Nanobody mutations against a GCN5-related N-acetyltransferase

The site on this GCN5-related N-acetyltransferase from Pedosphaera parvula posed a mixed chemical problem. A strand with exposed backbone groups lay beside a helix, and nonpolar side chains sat among histidines, arginines and acidic residues. A binder had to cover the nonpolar surface while replacing the hydrogen bonds that any buried polar groups would otherwise make with water.

Target sequence: MIAAELRTRIEAFNERVVGALNTREIVLTVRDDAGNLIAGLTGEMFWNVLHVDVLWVDENHRDKNHGTELLKHAEHLAADQSCEAVYLSTFGFQAPGFYSKQGYNVIGDLPDVPKHSMRRWFWKRLPSPAV

Starting nanobody (VHH) sequence: DVQLVESGGGLVNPGGSLRLSCAASGRILSGYPIGWFRQAPGKEREFVVAILGSITAHDAVSLEGRFTISRDNAKNTVYLQINSLRPEDTAVYYCASNLGKLPAWPDGGRESDYWGQGTLVTVSS

In silico complex, binder last:
């Protein structure tokens, strides 16, 4: 109740200053011939940015470039919707090197979250769409 | 140029399933992005699902899992399997392509240059 009200109040202020949020979700999936989910990406676009929330690839399928292909398609979809950047975070115990290889730049780290790891934020500037 | 023809619509009970087909002629669609759209009576056309090579895209999480897209390159045909049909799925279903670009979102539908004429799905209440 109060948490939702507070969110509404700050969002109303933000809209007056920078325009409507107009959040658009994206969901990308890869399935095998039997219909089993083997990889997926979720995220949301708002203002001029894509936030990637989940990128998951089944353990037995990780050598097949699904993560790269999903991220690349999400970037293309975001650019087509006039997004200028993509951002995300990942943890050190996951695969942060993957995003560096995809051309993402580190914004910063939150050290020891979780203990003995870190949370790393990445971003990448998207090319302008062809006009 | 390409012509797209949808088929497979009909009257179905709630909870049932249908498979829609989008047959193409005039050009081979293998490898090109194909999207499915629907328009319910009195509503705007909305994006349902697209196939992007091996990737499927939805812009509504509630549609994920019930709508499965597949492609048969030998028949130059894309299919839409609709499961667990609900009365709110009643609509004319269209397939579309722009033949050379990754599909933008449906509201960027100006990028879909080729549209079929649609097939009606009616889910009884």

Residues were numbered sequentially along each chain, without an antibody numbering scheme. All structures and binding effects were computed rather than measured, and they may be mistaken.

In the starting model, the binder's CDR2 ran along the target strand, with T56 and H58 making backbone hydrogen bonds to target T29 and V27, respectively. Binder I55 lay against target L28, E69, L70 and H73, and binder L52 and L102 also met that histidine. Binder D59 and framework E64 formed salt bridges with target R24 and R31, respectively, while W105 in CDR3 rested on target R24, I26 and L77. Each mutant was made from, and compared with, the best design so far, called the template.

1. When introduced into the binder's CDR2, I55S was predicted to impair binding. The isoleucine had spanned target L28 on the strand and E69, L70 and H73 on the helix, and the serine mutant could not be placed reliably on the target. A small hydroxyl side chain probably could not fill the space between these two elements. The starting design remained the template.

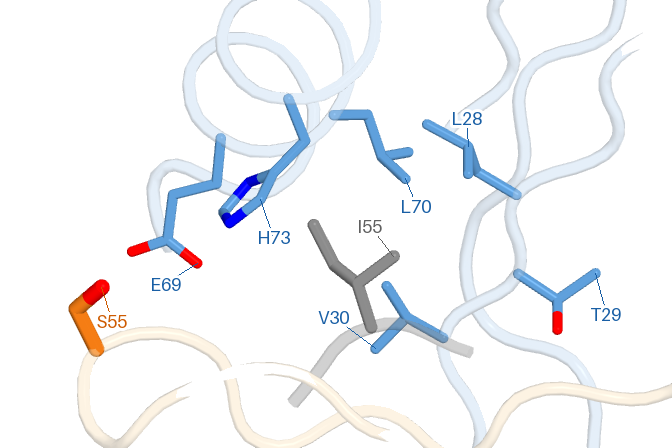
I55S overlaid on the template's pose near target L28, E69, L70 and H73, with the old side chain in gray, the new one in orange and target residues in blue. These views use one predicted model apiece and draw its polar contacts as dashes; a bond that most other predictions lack is treated as absent in the text.

2. Of the template and the mutant carrying S54F, I55S and T56N in CDR2 and A104H in CDR3, the better predicted binder was the template, by a wide margin. Binder S54 had only grazed target T29 and V30, as A104 had target Q81, while T56 had paired with the target strand. The mutant had no dependable pose. It included the serine already disfavored at position 55, but the further cost could not be divided among the other mutations.

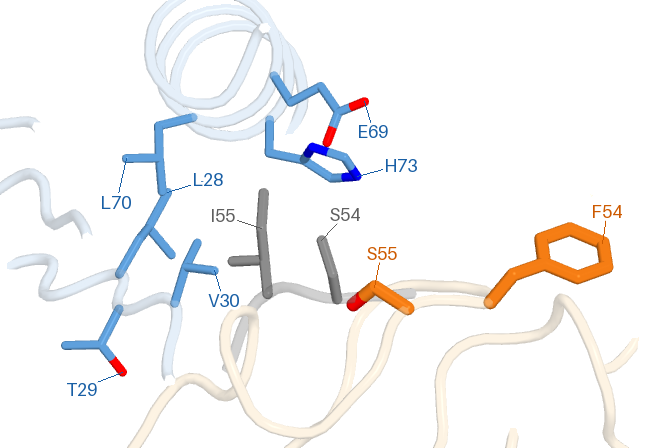
I55S and S54F overlaid on the template's pose, with target L28, T29, V30, L70 and H73.

3. As far as predicted binding went, the combination of S54A and H58F in CDR2 with L102S and P103R in CDR3 was detrimental. Binder H58 had bonded to the backbone of target V27, and L102 had leaned on target H73, whereas S54 had made little contact and P103 none that persisted. No trustworthy placement emerged for the mutant, so the cause stayed unresolved and the template was kept.

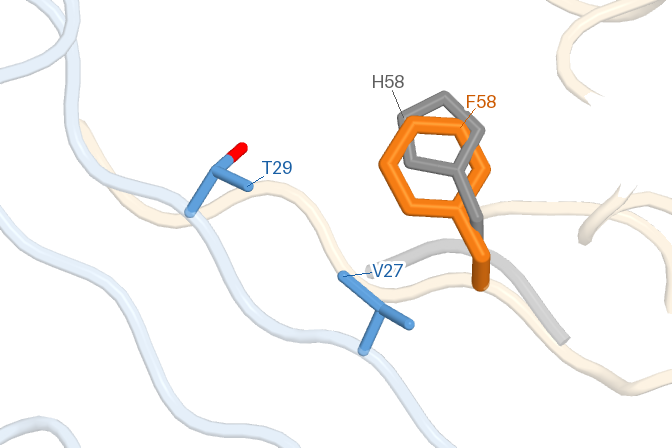
H58F beside target V27 and T29.

4. When introduced into CDR3, D107N had essentially no predicted effect on binding. The aspartate had lacked a stable target contact. The asparagine settled against target R24, and binder R110 gained a salt bridge to target D80. These added contacts brought no clear advantage, and D107 was retained.

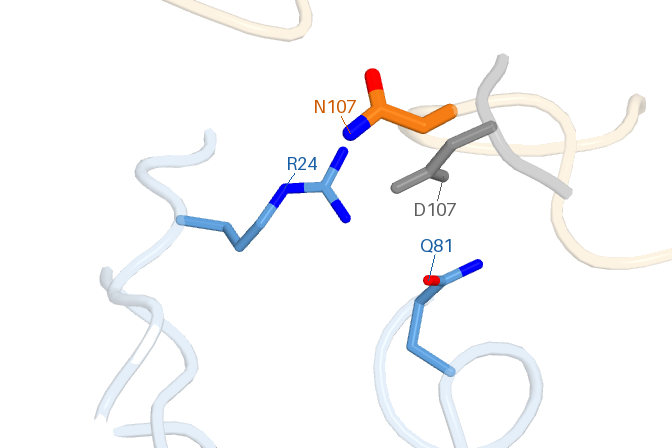
D107N beside target R24 and Q81.

5. Between the template and the T56A mutant, the better predicted binder was the mutant. Both residues at this CDR2 position made the same backbone hydrogen bond to target T29, so the contacts did not explain the gain. Strand pairing uses main-chain atoms, and the threonine's hydroxyl and branching may have been an unnecessary burden here. T56A was carried forward.

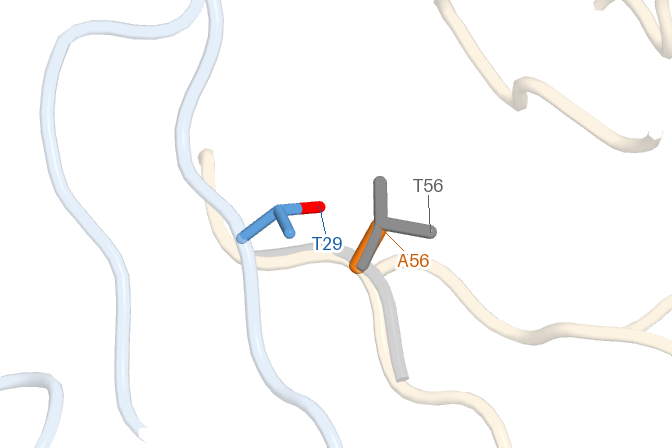
T56A beside target T29.

6. For modelled binding to the target, A104Y in CDR3 was beneficial. The alanine had no lasting contact in this template, whereas the tyrosine reached L77 on the target helix. The salt bridge from binder D59 to target R24, absent from the T56A model, also returned. The ring probably helped by covering leucine surface that a methyl group could not reach. A104Y joined T56A in the template.

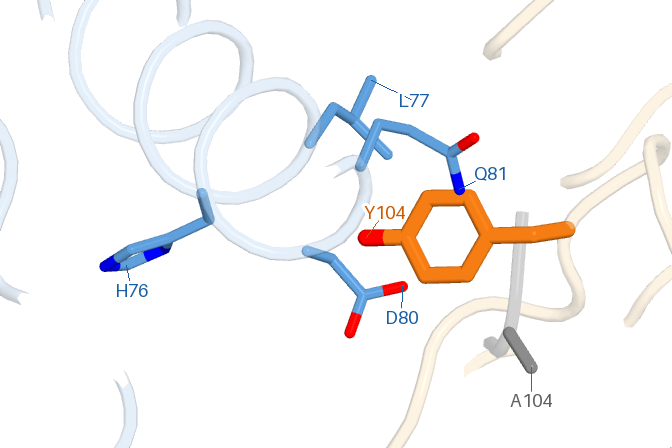
A104Y with target H76, L77, D80 and Q81.

7. Placed in CDR3, L102I left predicted binding about the same. The leucine no longer held a consistent contact in this template, and the isoleucine lay against target H76 and D80. Setting a hydrocarbon against these polar residues may have offered little net reward. The mutation was not adopted.

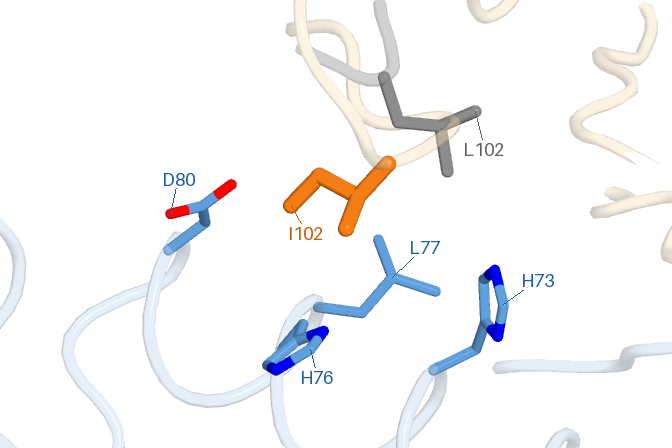
L102I with target H73, H76, L77 and D80.

8. Of the template and the mutant combining S54G in CDR2 with K101S, W105G and P106V in CDR3, the template was expected to bind far better. Binder W105 had rested on target R24, but glycine kept no contact, and the salt bridge from binder D59 to that arginine disappeared. Position 106 traded a glancing contact with target R24 for one with L77, position 54 stayed peripheral, and position 101 stayed unengaged. Losing the indole was a plausible cause, although this mutant did not isolate it.

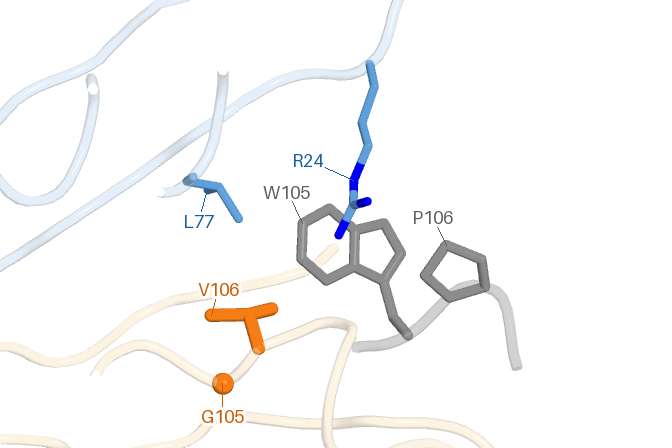
W105G and P106V near target R24 and L77, with the template overlaid on the mutant's pose.

9. In terms of computed binding, D59E in CDR2 was detrimental. Glutamate preserved the salt bridge to target R24, and binder Y104 even gained contact with target Q81, so the contacts alone did not account for the decline. The extra methylene may have made the charge pair harder to arrange or costlier to immobilize. D59 stayed.

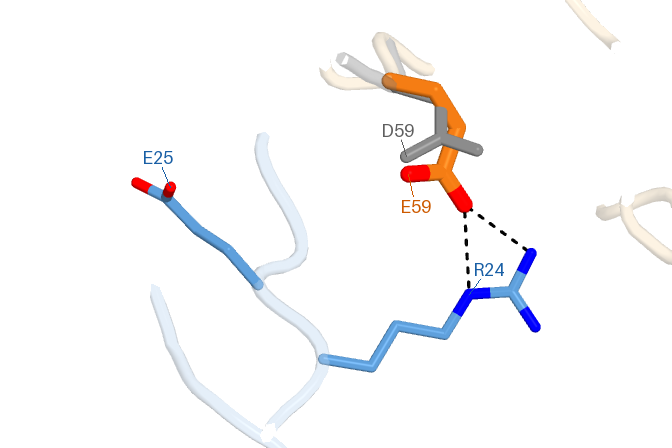
D59E beside target R24 and E25.

10. When introduced at the same position, D59W was predicted to impair binding severely. The tryptophan exchanged the salt bridge for packing against target R24, I26 and M45. Meanwhile, binder I55 lost target L28, and binder H58 lost both its packing against target V27 and its hydrogen bond to T29. The bulky, neutral ring appeared to disturb the seating of CDR2 as well as removing a charge pair, and it was not kept.

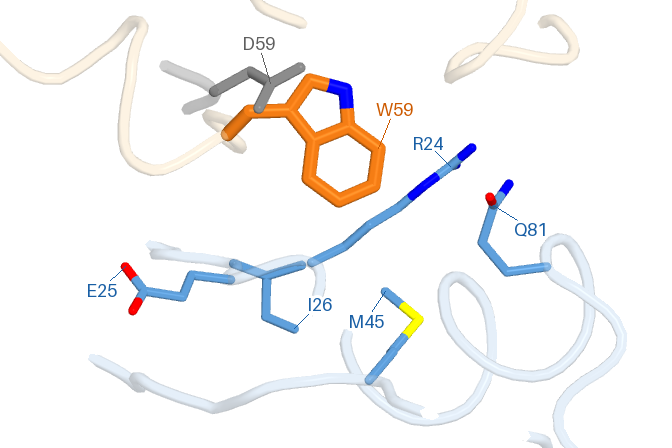
D59W with target R24, I26, M45 and Q81.

11. Between the template and the mutant with L52V, I55L and A56G in CDR2 and Y104F in CDR3, the predictions strongly preferred the template. All the replaced residues had engaged the target: L52 at its H73, I55 between its strand and helix, A56 at its T29 backbone and Y104 at its L77. The mutant found no convincing pose. Altered branching and a more flexible backbone might have spoiled the fit, but no one of these seemingly conservative mutations could be blamed.

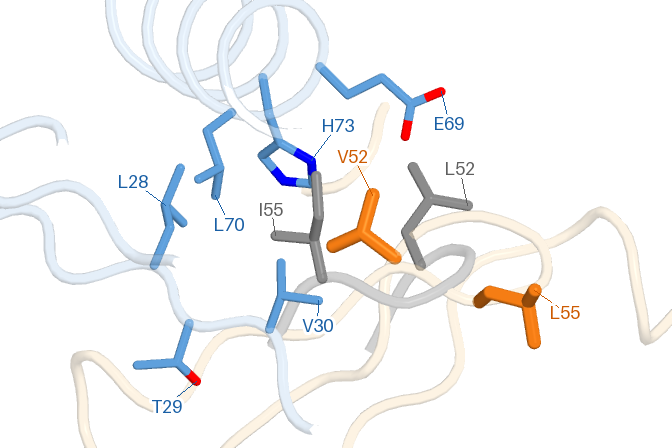
I55L and L52V overlaid on the template's pose, with target L28, E69, L70 and H73.

12. As far as predicted binding went, A56Y in CDR2 was unfavorable. The backbone hydrogen bond to target T29 survived and binder K101 gained a salt bridge to target D80, but binder D59 lost its bridge to target R24. Since alanine had also outperformed threonine, bulk beyond a methyl group seemed unhelpful here. A56 was retained.

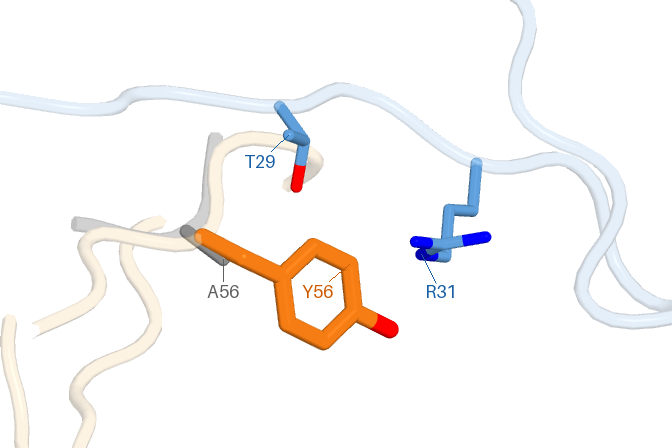
A56Y beside target T29 and R31.

13. Introduced together into CDR2, L52T, S54T, I55G and D59N were predicted to weaken binding greatly. The set shortened the side chain against target H73, altered the peripheral position 54, removed the isoleucine between strand and helix, and neutralized the partner of target R24. The mutant's position on the target was uncertain. The result agreed with the earlier sensitivity of binder positions 55 and 59 without separating their effects, and the template stood.

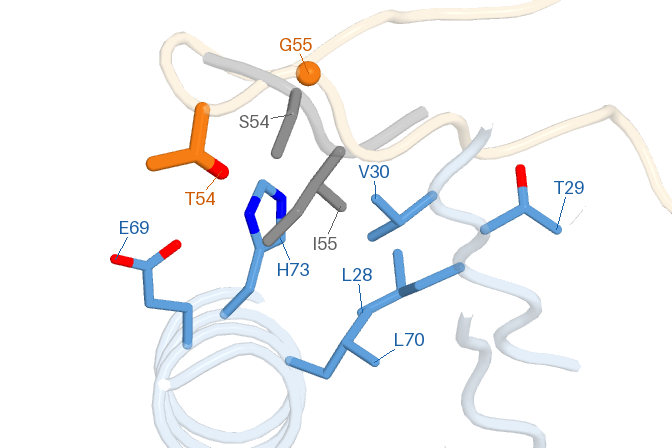
I55G and S54T overlaid on the template's pose, with target L28, T29, V30, L70 and H73.

14. Of the template and the mutant carrying L52S, S54N and A57L in CDR2 and L102Y in CDR3, the better modelled binder was the mutant. Where A57 had only brushed target V27 and L28, leucine bridged target L28 and L77. Binder Y102, replacing an unengaged leucine, lay against target H73 and L77 and hydrogen-bonded to the histidine. S52 kept just a trace of the former contact with target H73, and N54 remained marginal, near target T29, V30 and H66. New packing at positions 57 and 102 plausibly outweighed the loss at 52, though no mutation was tested alone. The whole set entered the template.

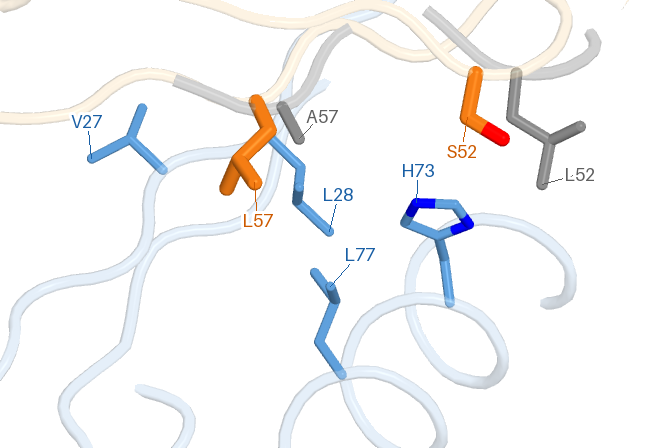
A57L and L52S with target V27, L28, H73 and L77.

15. For expected binding to the target, W105F in CDR3 was detrimental. In this template the tryptophan had covered target I26, M45 and Q81. Phenylalanine maintained none of those contacts, and binder Y102 lost its hydrogen bond to target H73. An aromatic ring alone was apparently insufficient, perhaps because this patch required the reach of the larger indole. W105 stayed.

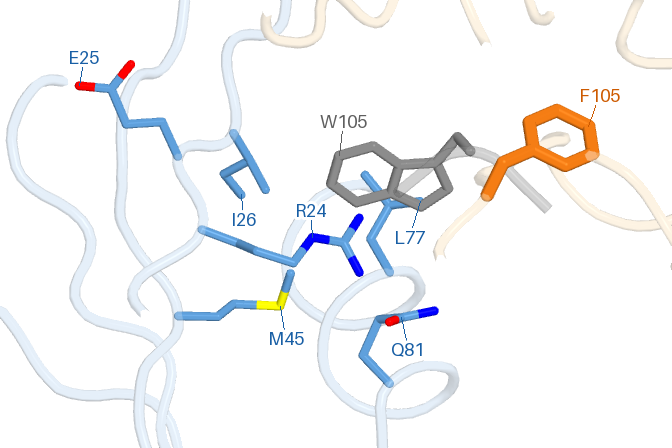
W105F with target R24, I26, M45, L77 and Q81.

16. When introduced into CDR3, P103F was predicted to improve binding. The proline had made no persistent contact, and the phenylalanine only skimmed target H73 and L77, but its neighbors rearranged. Binder Y104 gained packing against target H76 and L77. Binder Y102 gained target H76 while giving up L77 and the hydrogen bond to H73, and binder P106 lost a backbone hydrogen bond to target R24. The benefit may therefore have been indirect, with the removal of proline letting the loop settle differently on the helix. P103F was kept.

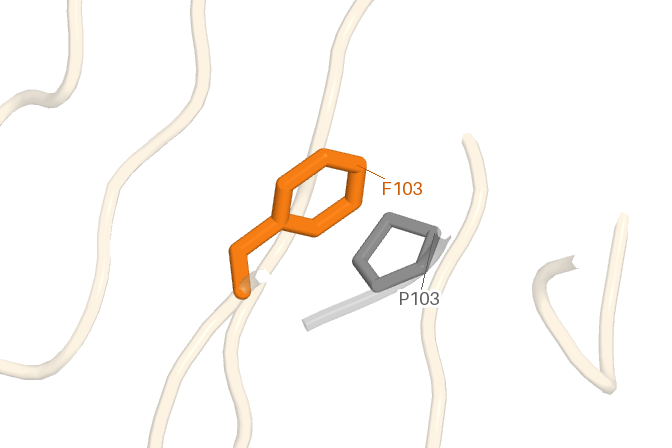
P103F, with the template overlaid on the mutant's pose.

The best design overall was mutant 16, which carried L52S, S54N, T56A, A57L, L102Y, P103F and A104Y. It was predicted to bind far better than the starting nanobody, and its interface was modelled with confidence.

Final sequence: DVQLVESGGGLVNPGGSLRLSCAASGRILSGYPIGWFRQAPGKEREFVVAISGNIALHDAVSLEGRFTISRDNAKNTVYLQINSLRPEDTAVYYCASNLGKYFYWPDGGRESDYWGQGTLVTVSS

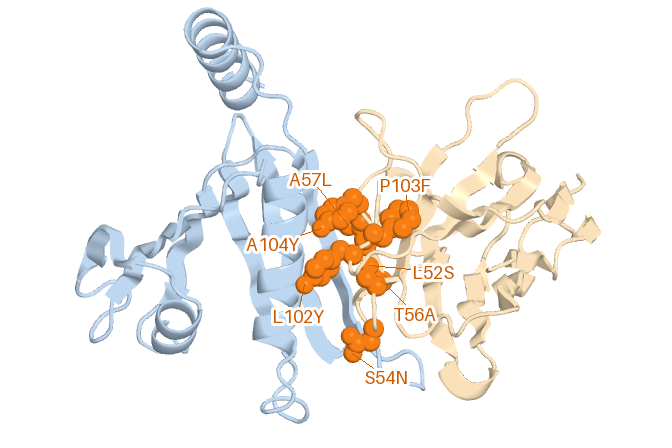
The whole final complex, with the target in pale blue, the binder in pale orange and side chains that differ from the start as orange spheres.

For this target, the predictions favored a CDR2 that paired with the strand and set aliphatic side chains between strand and helix. Binder A56 and H58 supplied the backbone bonds to target T29 and V27, with alanine the preferred side chain at 56. Binder I55 covered target L28, E69, L70 and H73, and L57, which arrived with other mutations, covered target L28 and L77. At binder position 59, the short, acidic aspartate was the favored partner for target R24.

In CDR3 the predictions favored large aromatic side chains: Y102 against target H73 and H76, Y104 against target H76, L77 and D80, and W105 across target R24, I26, M45, L77 and Q81, with phenylalanine preferred to proline at 103. The final model also had salt bridges from binder D107 to target R24 and from binder R110 to target D80, along with framework L63 against target V27, although the value of these contacts was not established.

The predictions argued against serine at binder position 55, tyrosine at 56, a longer acid or bulky ring at 59, and a smaller side chain at 105. Added contacts alone were a poor guide, since several mutants gained them with no improvement in predicted binding.